# Mutating a nanobody against a DUF5678 domain-containing protein

The target is a DUF5678 domain-containing protein from Bacteria candidate phyla: MAAIDWTKIYKKYKGLWVALKDDEQTVISSGKTLKETAEKAKTKGFEKPIFMRIPQRVSYFAGKNYIR

The starting binder is a nanobody (VHH): QVQLQESGGGLVQAGGSLRLSCAASGHTFSIIEIGWFRQAPGKEREFVGAINFGDDKTSYADSVKDRFTISRDNAKNTVYLEMNNLKPEDTAVYYCAAFSRVKYLFGIPSYRSYWGQGTQVTVSS

Modelled complex:
Amino acid sequence: MAAIDWTKIYKKYKGLWVALKDDEQTVISSGKTLKETAEKAKTKGFEKPIFMRIPQRVSYFAGKNYIR
Amino acid sequence: QVQLQESGGGLVQAGGSLRLSCAASGHTFSIIEIGWFRQAPGKEREFVGAINFGDDKTSYADSVKDRFTISRDNAKNTVYLEMNNLKPEDTAVYYCAAFSRVKYLFGIPSYRSYWGQGTQVTVSS
């Protein structure tokens, strides 16, 4: 259920960096900066995770095409 | 699929200067940021500074601000760390790391890091 998983990630981590496992779904760590997020992931044994910055706004589909 | 090679390390007297290079090869168009890190014996690796490839904005750790300068040569895919007024506490192995876009997940770009093997900087008093 991709939409539900995405909503949970947005809600929990908006405005933050996250480090994910290679499954592209499991959050290892999060932080205000990439550096902090990477250091936390390394402490948990993940030296090369996938990184994403979760946008602050959760408006993926809500009329975002050329709002006037 | 990015390879990094640091160079320019060596022995230098306190108060001296040194310039490190980080040469990138492979999928260099995917690089969004290159950062410098260092690790002294018996200490944890620490952030030194970084340069964003989109706007060339730089950032630095407080301990090196005003003394270190990061710059970039777009034609050579090379990032430099210019270190001035070096101190014995700057002695460390210096690493560069590239943060590269690999794919989009749910419309958001995702990234991985790629690391060089490091170059030794030794500052004698």
């Amino acid at each position: 259920m991709a939409a539900i998983d995405w909503t949970k990630i947005y809600k929990k981590y908006k405005g933050l960096w996250v480090a994910l496992k290679d499954d592209e779904q499991t959050v290892i760590s999060s932080g205000k900066t990439l550096k902090e997020t990477a250091e936390k992931a390394k402490t948990k044994g993940f030296e090369k995770p996938i990184f994403m910055r979760i946008p602050q706004r959760v408006s993926y589909f809500a009329g975002k095409n050329y709002i006037r | 699929q990015v390879q990094l090679q640091e160079s320019g390390g060596g022995l230098v007297q306190a108060g001296g200067s040194l310039r490190l290079s980080c040469a990138a090869s492979g999928h260099t168009f995917s690089i969004i940021e290159i950062g410098w890190f260092r690790q002294a014996p018996g200490k944890e690796r620490e952030f030194v500074g970084a340069i964003n490839f989109g706007d060339d904005k730089t950032s630095y750790a407080d301990s090196v601000k005003d003394r270190f300068t990061i710059s970039r040569d777009n034609a050579k895919n090379t990032v430099y760390l210019e270190m001035n007024n070096l101190k014995p506490e700057d002695t460390a192995v210096y690493y560069c790391a590239a943060f590269s876009r690999v794919k989009y997940l749910f419309g958001i770009p995702s990234y991985r890091s790629y690391w060089g093997q490091g170059t030794q900087v030794t500052v004698s008093s």

The target's site combines helix residues Trp6, Tyr10 and Leu34, largely hydrophobic strands bearing Trp17, Ile50, Phe51 and Met52, and acidic loop residues Asp22 and Glu24. The nanobody meets it mainly through CDR3, its third binding loop. Numbering is sequential along each chain and follows no antibody scheme. All structures and binding effects here are computed, not measured.

## Arginine 112 to tyrosine

What happens when the binder's arginine 112 becomes tyrosine?

Predicted binding is greatly reduced. The arginine forms a salt bridge with target Asp22, hydrogen-bonds to the backbone of Lys48 and rests against Ile50, whereas the mutant cannot be placed reliably. Tyrosine has no positive charge to offer the aspartate, which probably explains the loss.

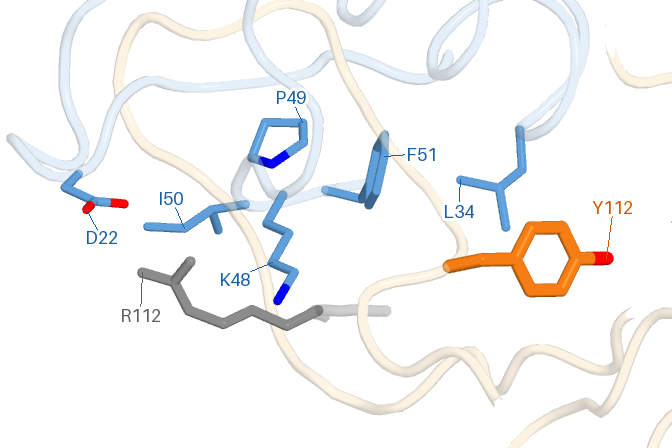
Arginine 112 to tyrosine, overlaid on the earlier pose, with the old side chain gray, the new one orange and target residues including Asp22, Lys48 and Ile50 blue. The close-ups each come from a single predicted structure, whose polar contacts are dashed; the discussion ignores those that don't recur across predictions.

## Phenylalanine 99 to tyrosine, isoleucine 108 to valine

How does the binder fare with phenylalanine 99 changed to tyrosine and isoleucine 108 to valine?

It is expected to be a much weaker binder. The phenylalanine touches target Leu34, and the isoleucine lies against target Trp6, Met52 and Pro55. The mutant has no dependable binding mode. An added hydroxyl or a shortened side chain could each disturb these hydrophobic contacts.

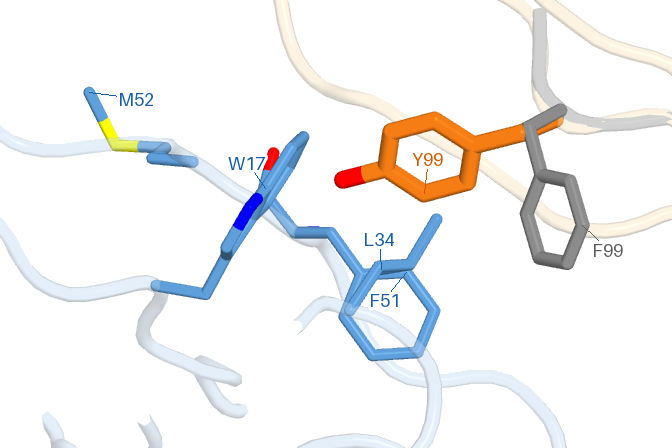
Phenylalanine 99 to tyrosine, overlaid near target Trp17, Leu34, Phe51 and Met52.

## Lysine 103 to phenylalanine, serine 110 to aspartate

What follows from mutating lysine 103 to phenylalanine and serine 110 to aspartate?

The pair is predicted to diminish binding sharply, leaving the complex uncertain. The lysine's salt bridge with target Glu24 is no longer possible, and an acid replaces the serine beside target Met52. Both mutations make the loop more negative near an acidic residue, so either may contribute.

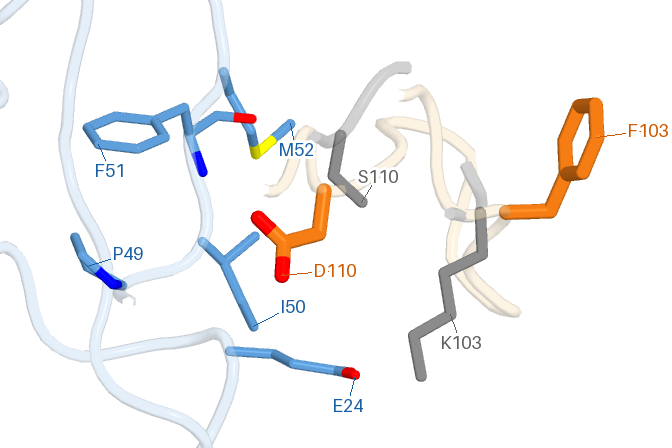
Lysine 103 to phenylalanine and serine 110 to aspartate, overlaid near target Glu24 and Met52.

## Phenylalanine 99 to glycine

What if phenylalanine 99 alone becomes glycine?

Predicted binding falls steeply, and no convincing arrangement emerges. Glycine has nothing to replace the ring's contact with target Leu34, and its flexibility may also loosen the base of CDR3.

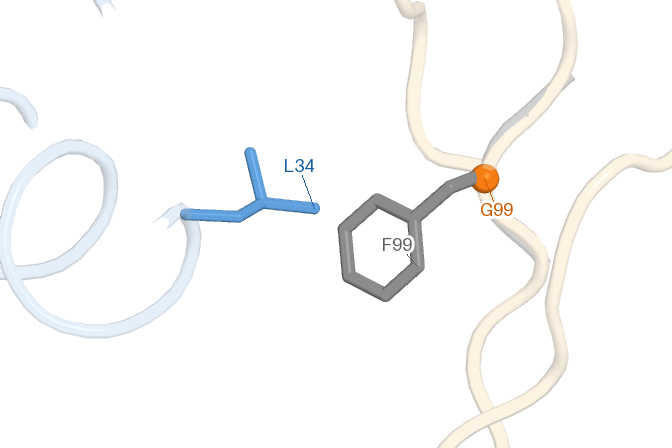
Phenylalanine 99 to glycine, overlaid beside target Leu34.

## Serine 110 to tryptophan, tyrosine 111 to leucine

What is the effect of serine 110 to tryptophan together with tyrosine 111 to leucine?

A far weaker binder is expected, with no clear placement. The tyrosine lies against target Trp17 and Phe51 and shares a backbone hydrogen bond with Phe51. Leucine may cover those rings poorly, while tryptophan may crowd the serine's spot beside target Met52.

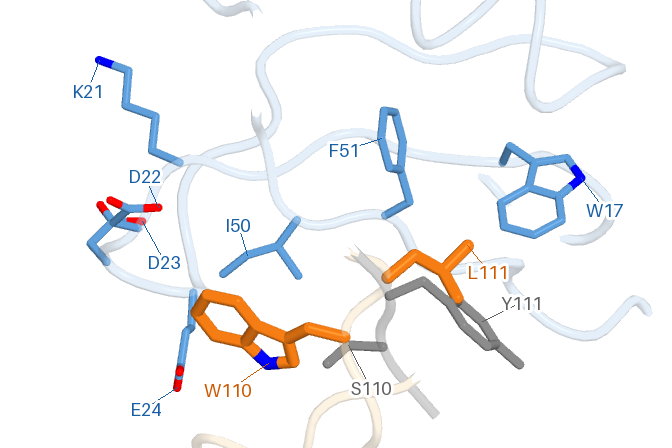
Serine 110 to tryptophan and tyrosine 111 to leucine, overlaid near target Trp17, Glu24, Ile50 and Phe51.

## Serine 110 to alanine

How does changing serine 110 to alanine affect the design?

It is predicted to boost binding, and this mutant becomes the current lead. Both residues touch target Met52, though the nanobody shifts its position. Dropping the hydroxyl leaves a small nonpolar side chain, which plausibly suits the methionine better.

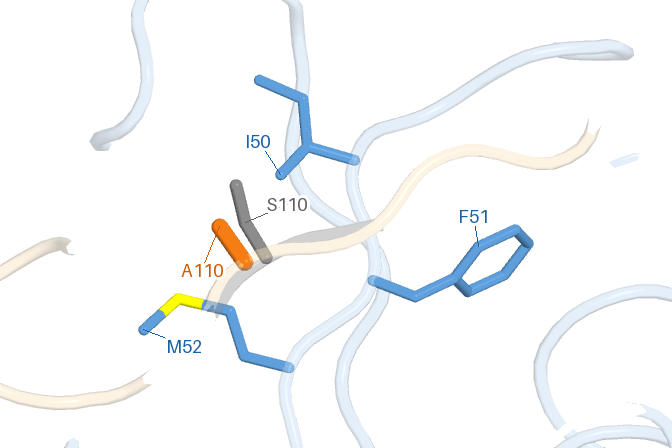
Serine 110 to alanine beside target Ile50, Phe51 and Met52.

## Phenylalanine 106 to serine, arginine 112 to serine

What happens when phenylalanine 106 and arginine 112 both become serine?

Predicted binding drops far below that of the current lead, and the mutant's position is unclear. Serine supplies neither the ring that meets target Trp6 nor the charge that pairs with target Asp22. Given the earlier tyrosine mutant at 112, losing the arginine may be explanation enough.

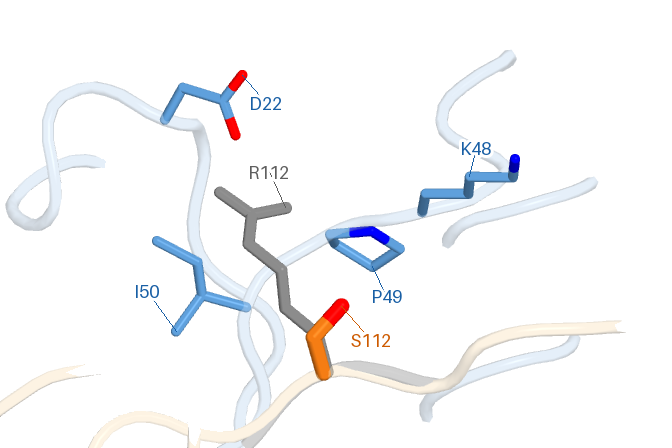
Arginine 112 to serine, overlaid near target Asp22, Lys48, Pro49 and Ile50.

## Leucine 105 to tyrosine, proline 109 to tyrosine

And if leucine 105 and proline 109 both become tyrosine?

This mutant is expected to be a much weaker binder and yields no trustworthy complex. The leucine sits against target Glu24 and Met52, while the proline only grazes target Phe51 and Met52. The larger rings may not fit, or the loop may need proline's rigidity.

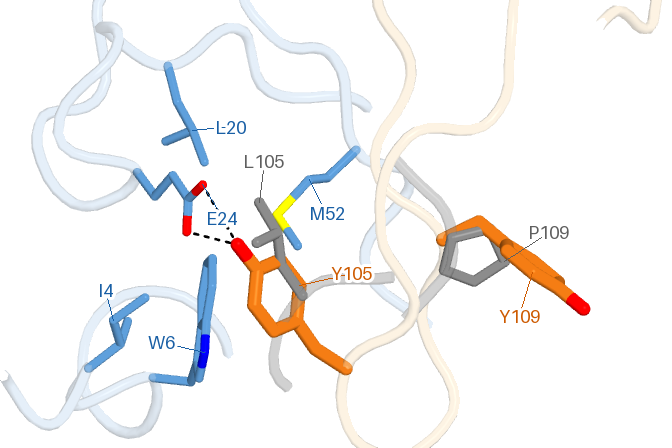
Leucine 105 and proline 109 to tyrosine, near target Trp6, Leu20, Glu24 and Met52.

## Valine 102 to isoleucine, phenylalanine 106 to glycine

What comes of valine 102 to isoleucine combined with phenylalanine 106 to glycine?

Predicted binding is improved, and both mutations join the current lead. The valine makes no lasting contact, but the longer isoleucine reaches target Ile50. Glycine gives up the ring's packing against target Trp6 and only brushes Trp6 and Tyr10, while binder Leu105 gains a backbone hydrogen bond to that tyrosine. The gain may come from the new hydrophobic contact, a more pliable backbone, or both.

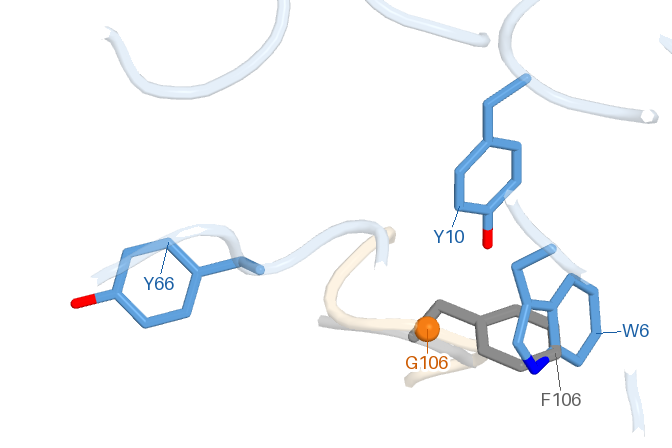
Phenylalanine 106 to glycine near target Trp6, Tyr10 and Tyr66.

## Glycine 106 to phenylalanine, alanine 110 to serine

What if glycine 106 returns to phenylalanine and alanine 110 to serine?

Together they are predicted to diminish binding greatly. Position 110 still touches target Met52, and the restored ring meets target Trp6, but the nanobody moves. Binder Leu105 loses its contact with Trp6 and its hydrogen bond to target Tyr10, and binder Ile108 trades Tyr10 for Trp6. The binder's Ile102, still present, appears unable to sustain the gains alone.

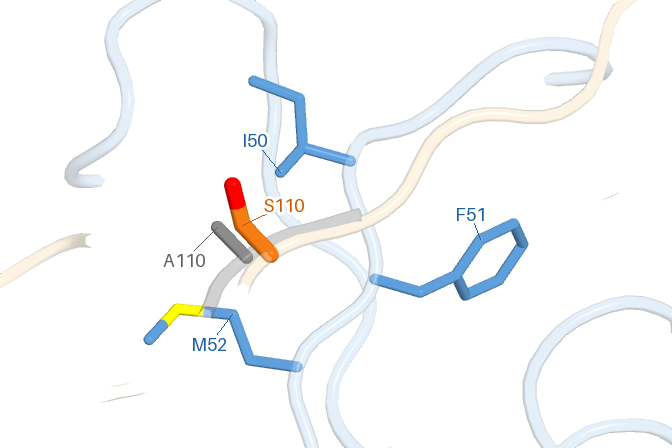
Alanine 110 to serine beside target Ile50, Phe51 and Met52.

## Lysine 57 to arginine, serine 113 to tyrosine

How does the design respond to lysine 57 to arginine and serine 113 to tyrosine?

It is expected to be a stronger binder and becomes the current lead. Where the serine just skims target Phe51, tyrosine settles against both Phe51 and Leu34, although binder Arg112 loses its packing with target Ile50. Position 57, in CDR2, makes no consistent contact in either form. The added ring is therefore the likelier cause, though it is not tested alone.

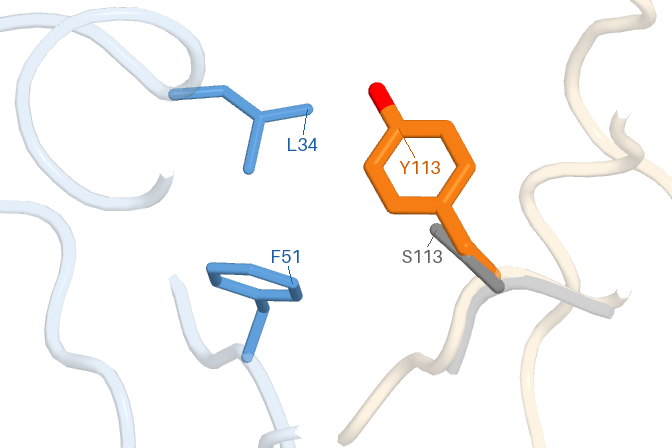
Serine 113 to tyrosine beside target Leu34 and Phe51.

## Alanine 110 to arginine

What does mutating alanine 110 to arginine do?

Predicted binding is reduced. In the current lead, the alanine only lightly touches target Ile50, Phe51 and Met52. Arginine presses against Ile50 and Met52 and forms a salt bridge with target Glu24, but binder Leu105 loses its contacts with Glu24 and Met52 and its hydrogen bond to target Tyr10. The long side chain seems to displace a more useful neighbor.

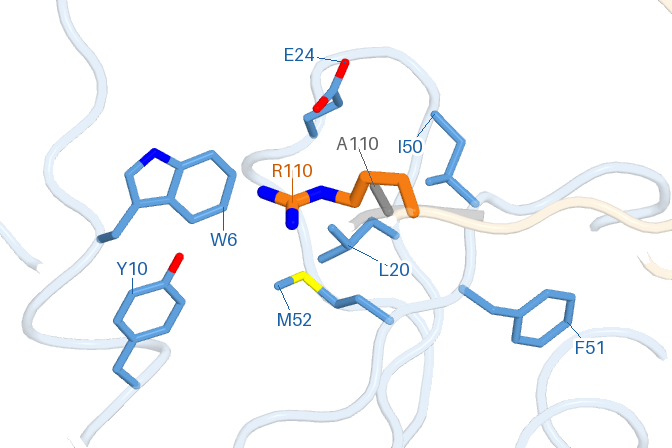
Alanine 110 to arginine near target Tyr10, Glu24, Ile50 and Met52.

## Leucine 105 to phenylalanine, isoleucine 108 to methionine

What about leucine 105 to phenylalanine with isoleucine 108 to methionine?

The result is expected to be a weaker binder. Phenylalanine keeps the leucine's contacts with target Trp6, Glu24 and Met52 and adds Leu20 and Ile50, but lacks the backbone hydrogen bond to Tyr10. Methionine adds target Ile54 to Tyr10, Met52 and Pro55. The wider contact may not repay the lost bond or the cost of ordering a flexible methionine.

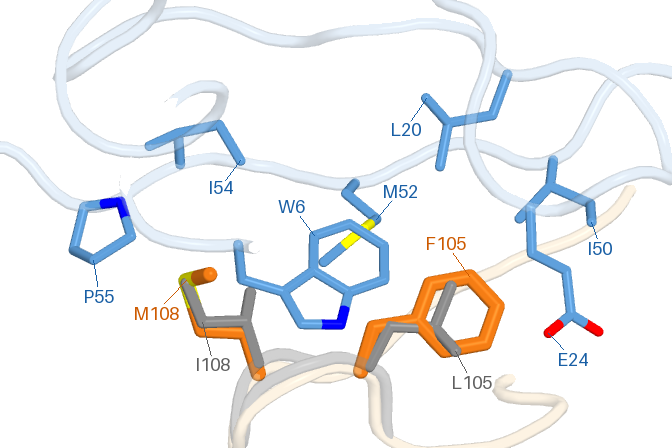
Leucine 105 to phenylalanine and isoleucine 108 to methionine, near target Trp6, Leu20, Met52 and Ile54.

## Glycine 107 to alanine

What changes when glycine 107 becomes alanine?

Predicted binding is essentially unchanged, and the current lead keeps its glycine. Both residues graze target Tyr10, and alanine also brushes target Ser59. A methyl group here apparently adds little and obstructs little.

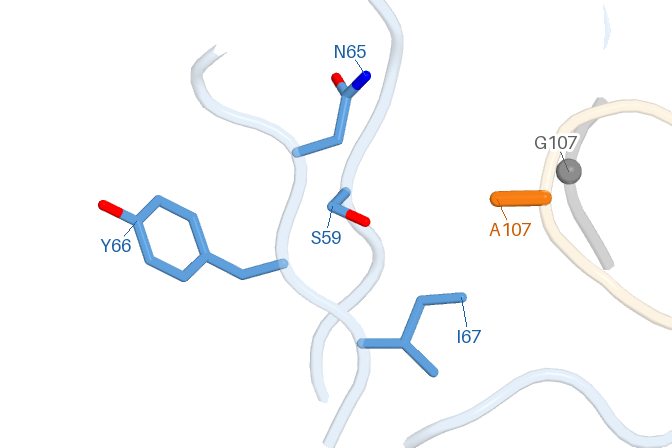
Glycine 107 to alanine near target Ser59, Asn65, Tyr66 and Ile67.

## Proline 109 to alanine, tyrosine 113 to serine

Where do proline 109 to alanine and tyrosine 113 to serine leave the design?

They are predicted to diminish binding substantially. Serine gives up the tyrosine's close fit against target Leu34 and Phe51, though binder Arg112 regains target Ile50. Position 109 makes only glancing contact either way. This supports a role for the ring at 113, but losing proline's stiffness may also matter.

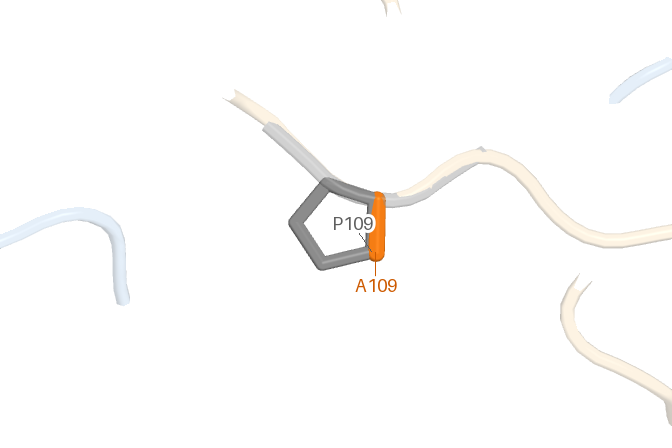
Proline 109 to alanine, with no target residue close enough to be drawn.

## Leucine 105 to histidine, tyrosine 111 to isoleucine

How do leucine 105 to histidine and tyrosine 111 to isoleucine play out?

Predicted binding is much reduced, with no reliable fit to the target. Histidine brings polarity to where leucine meets target Trp6 and Met52, and isoleucine removes the ring lying against target Trp17 and Phe51. Either could account for the decline.

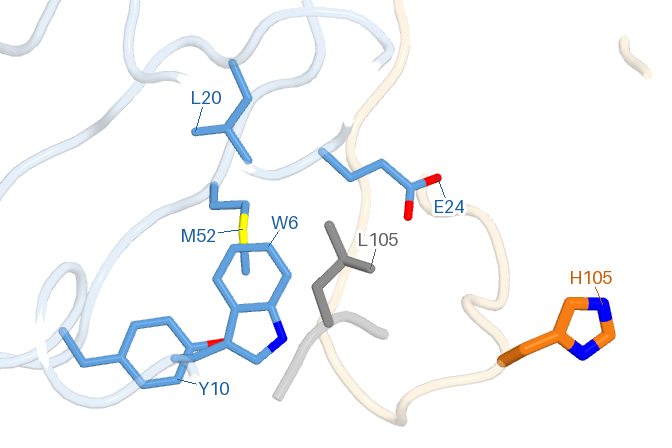
Leucine 105 to histidine, overlaid near target Trp6, Tyr10, Glu24 and Met52.

## Glycine 107 to methionine, tyrosine 111 to aspartate

What results from glycine 107 to methionine plus tyrosine 111 to aspartate?

A far weaker binder is expected, and its placement is uncertain. Aspartate substitutes a charge for the ring beside target Trp17 and Phe51, probably a poor match. Methionine's bulk, where glycine scarcely reaches target Tyr10, could contribute too.

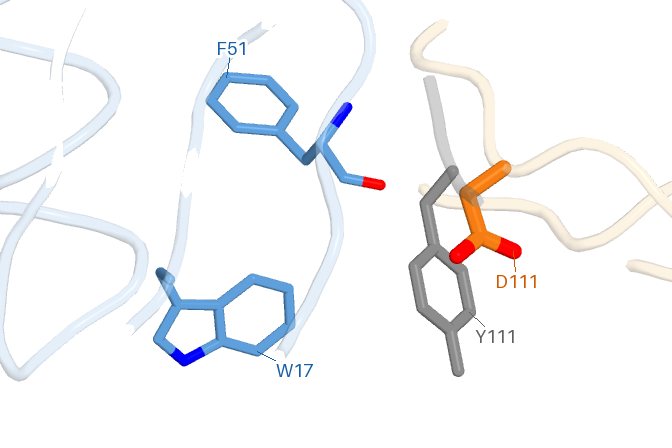
Tyrosine 111 to aspartate, overlaid beside target Trp17 and Phe51.

## The resulting design

The best design carries lysine 57 to arginine, valine 102 to isoleucine, phenylalanine 106 to glycine, serine 110 to alanine and serine 113 to tyrosine. It is expected to be a much stronger binder than the starting nanobody, and its interface is modelled with confidence.

Its sequence is: QVQLQESGGGLVQAGGSLRLSCAASGHTFSIIEIGWFRQAPGKEREFVGAINFGDDRTSYADSVKDRFTISRDNAKNTVYLEMNNLKPEDTAVYYCAAFSRIKYLGGIPAYRYYWGQGTQVTVSS

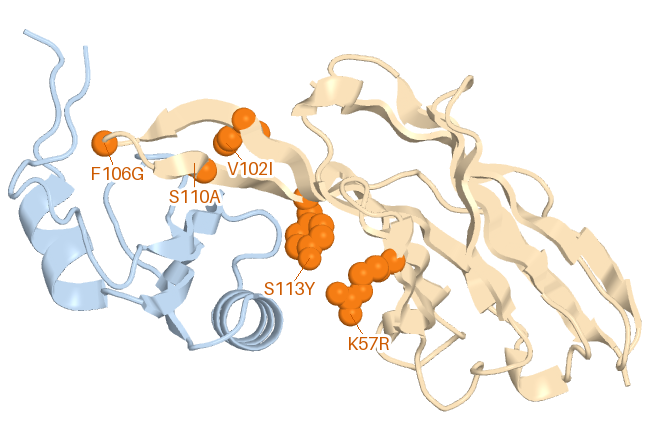
The whole final complex, with the target pale blue, the binder pale orange and side chains that differ from the start as orange spheres.

## What does this target want from a binder?

The predictions favor a largely hydrophobic CDR3, with aromatic rings at binder positions 99, 111 and 113 covering the target's Trp17, Leu34 and Phe51 patch. Aliphatic side chains suit the adjoining surface: binder Ile102 meets target Ile50, while binder Leu105 and Ile108 share target Met52. Positive charges at binder positions 103 and 112 pair with target Glu24 and Asp22, respectively.

They also favor small residues in places: alanine at binder position 110 and probably glycine at 106, with the backbone at 105 and 106 hydrogen-bonding to target Tyr10. They disfavor removing the binder's Arg112 or its ring at 99 and, on the evidence of paired mutations only, its rings at 111 and 113. Larger side chains at 105 or 110 look best avoided when their extra contacts come at the expense of the hydrogen bond to target Tyr10.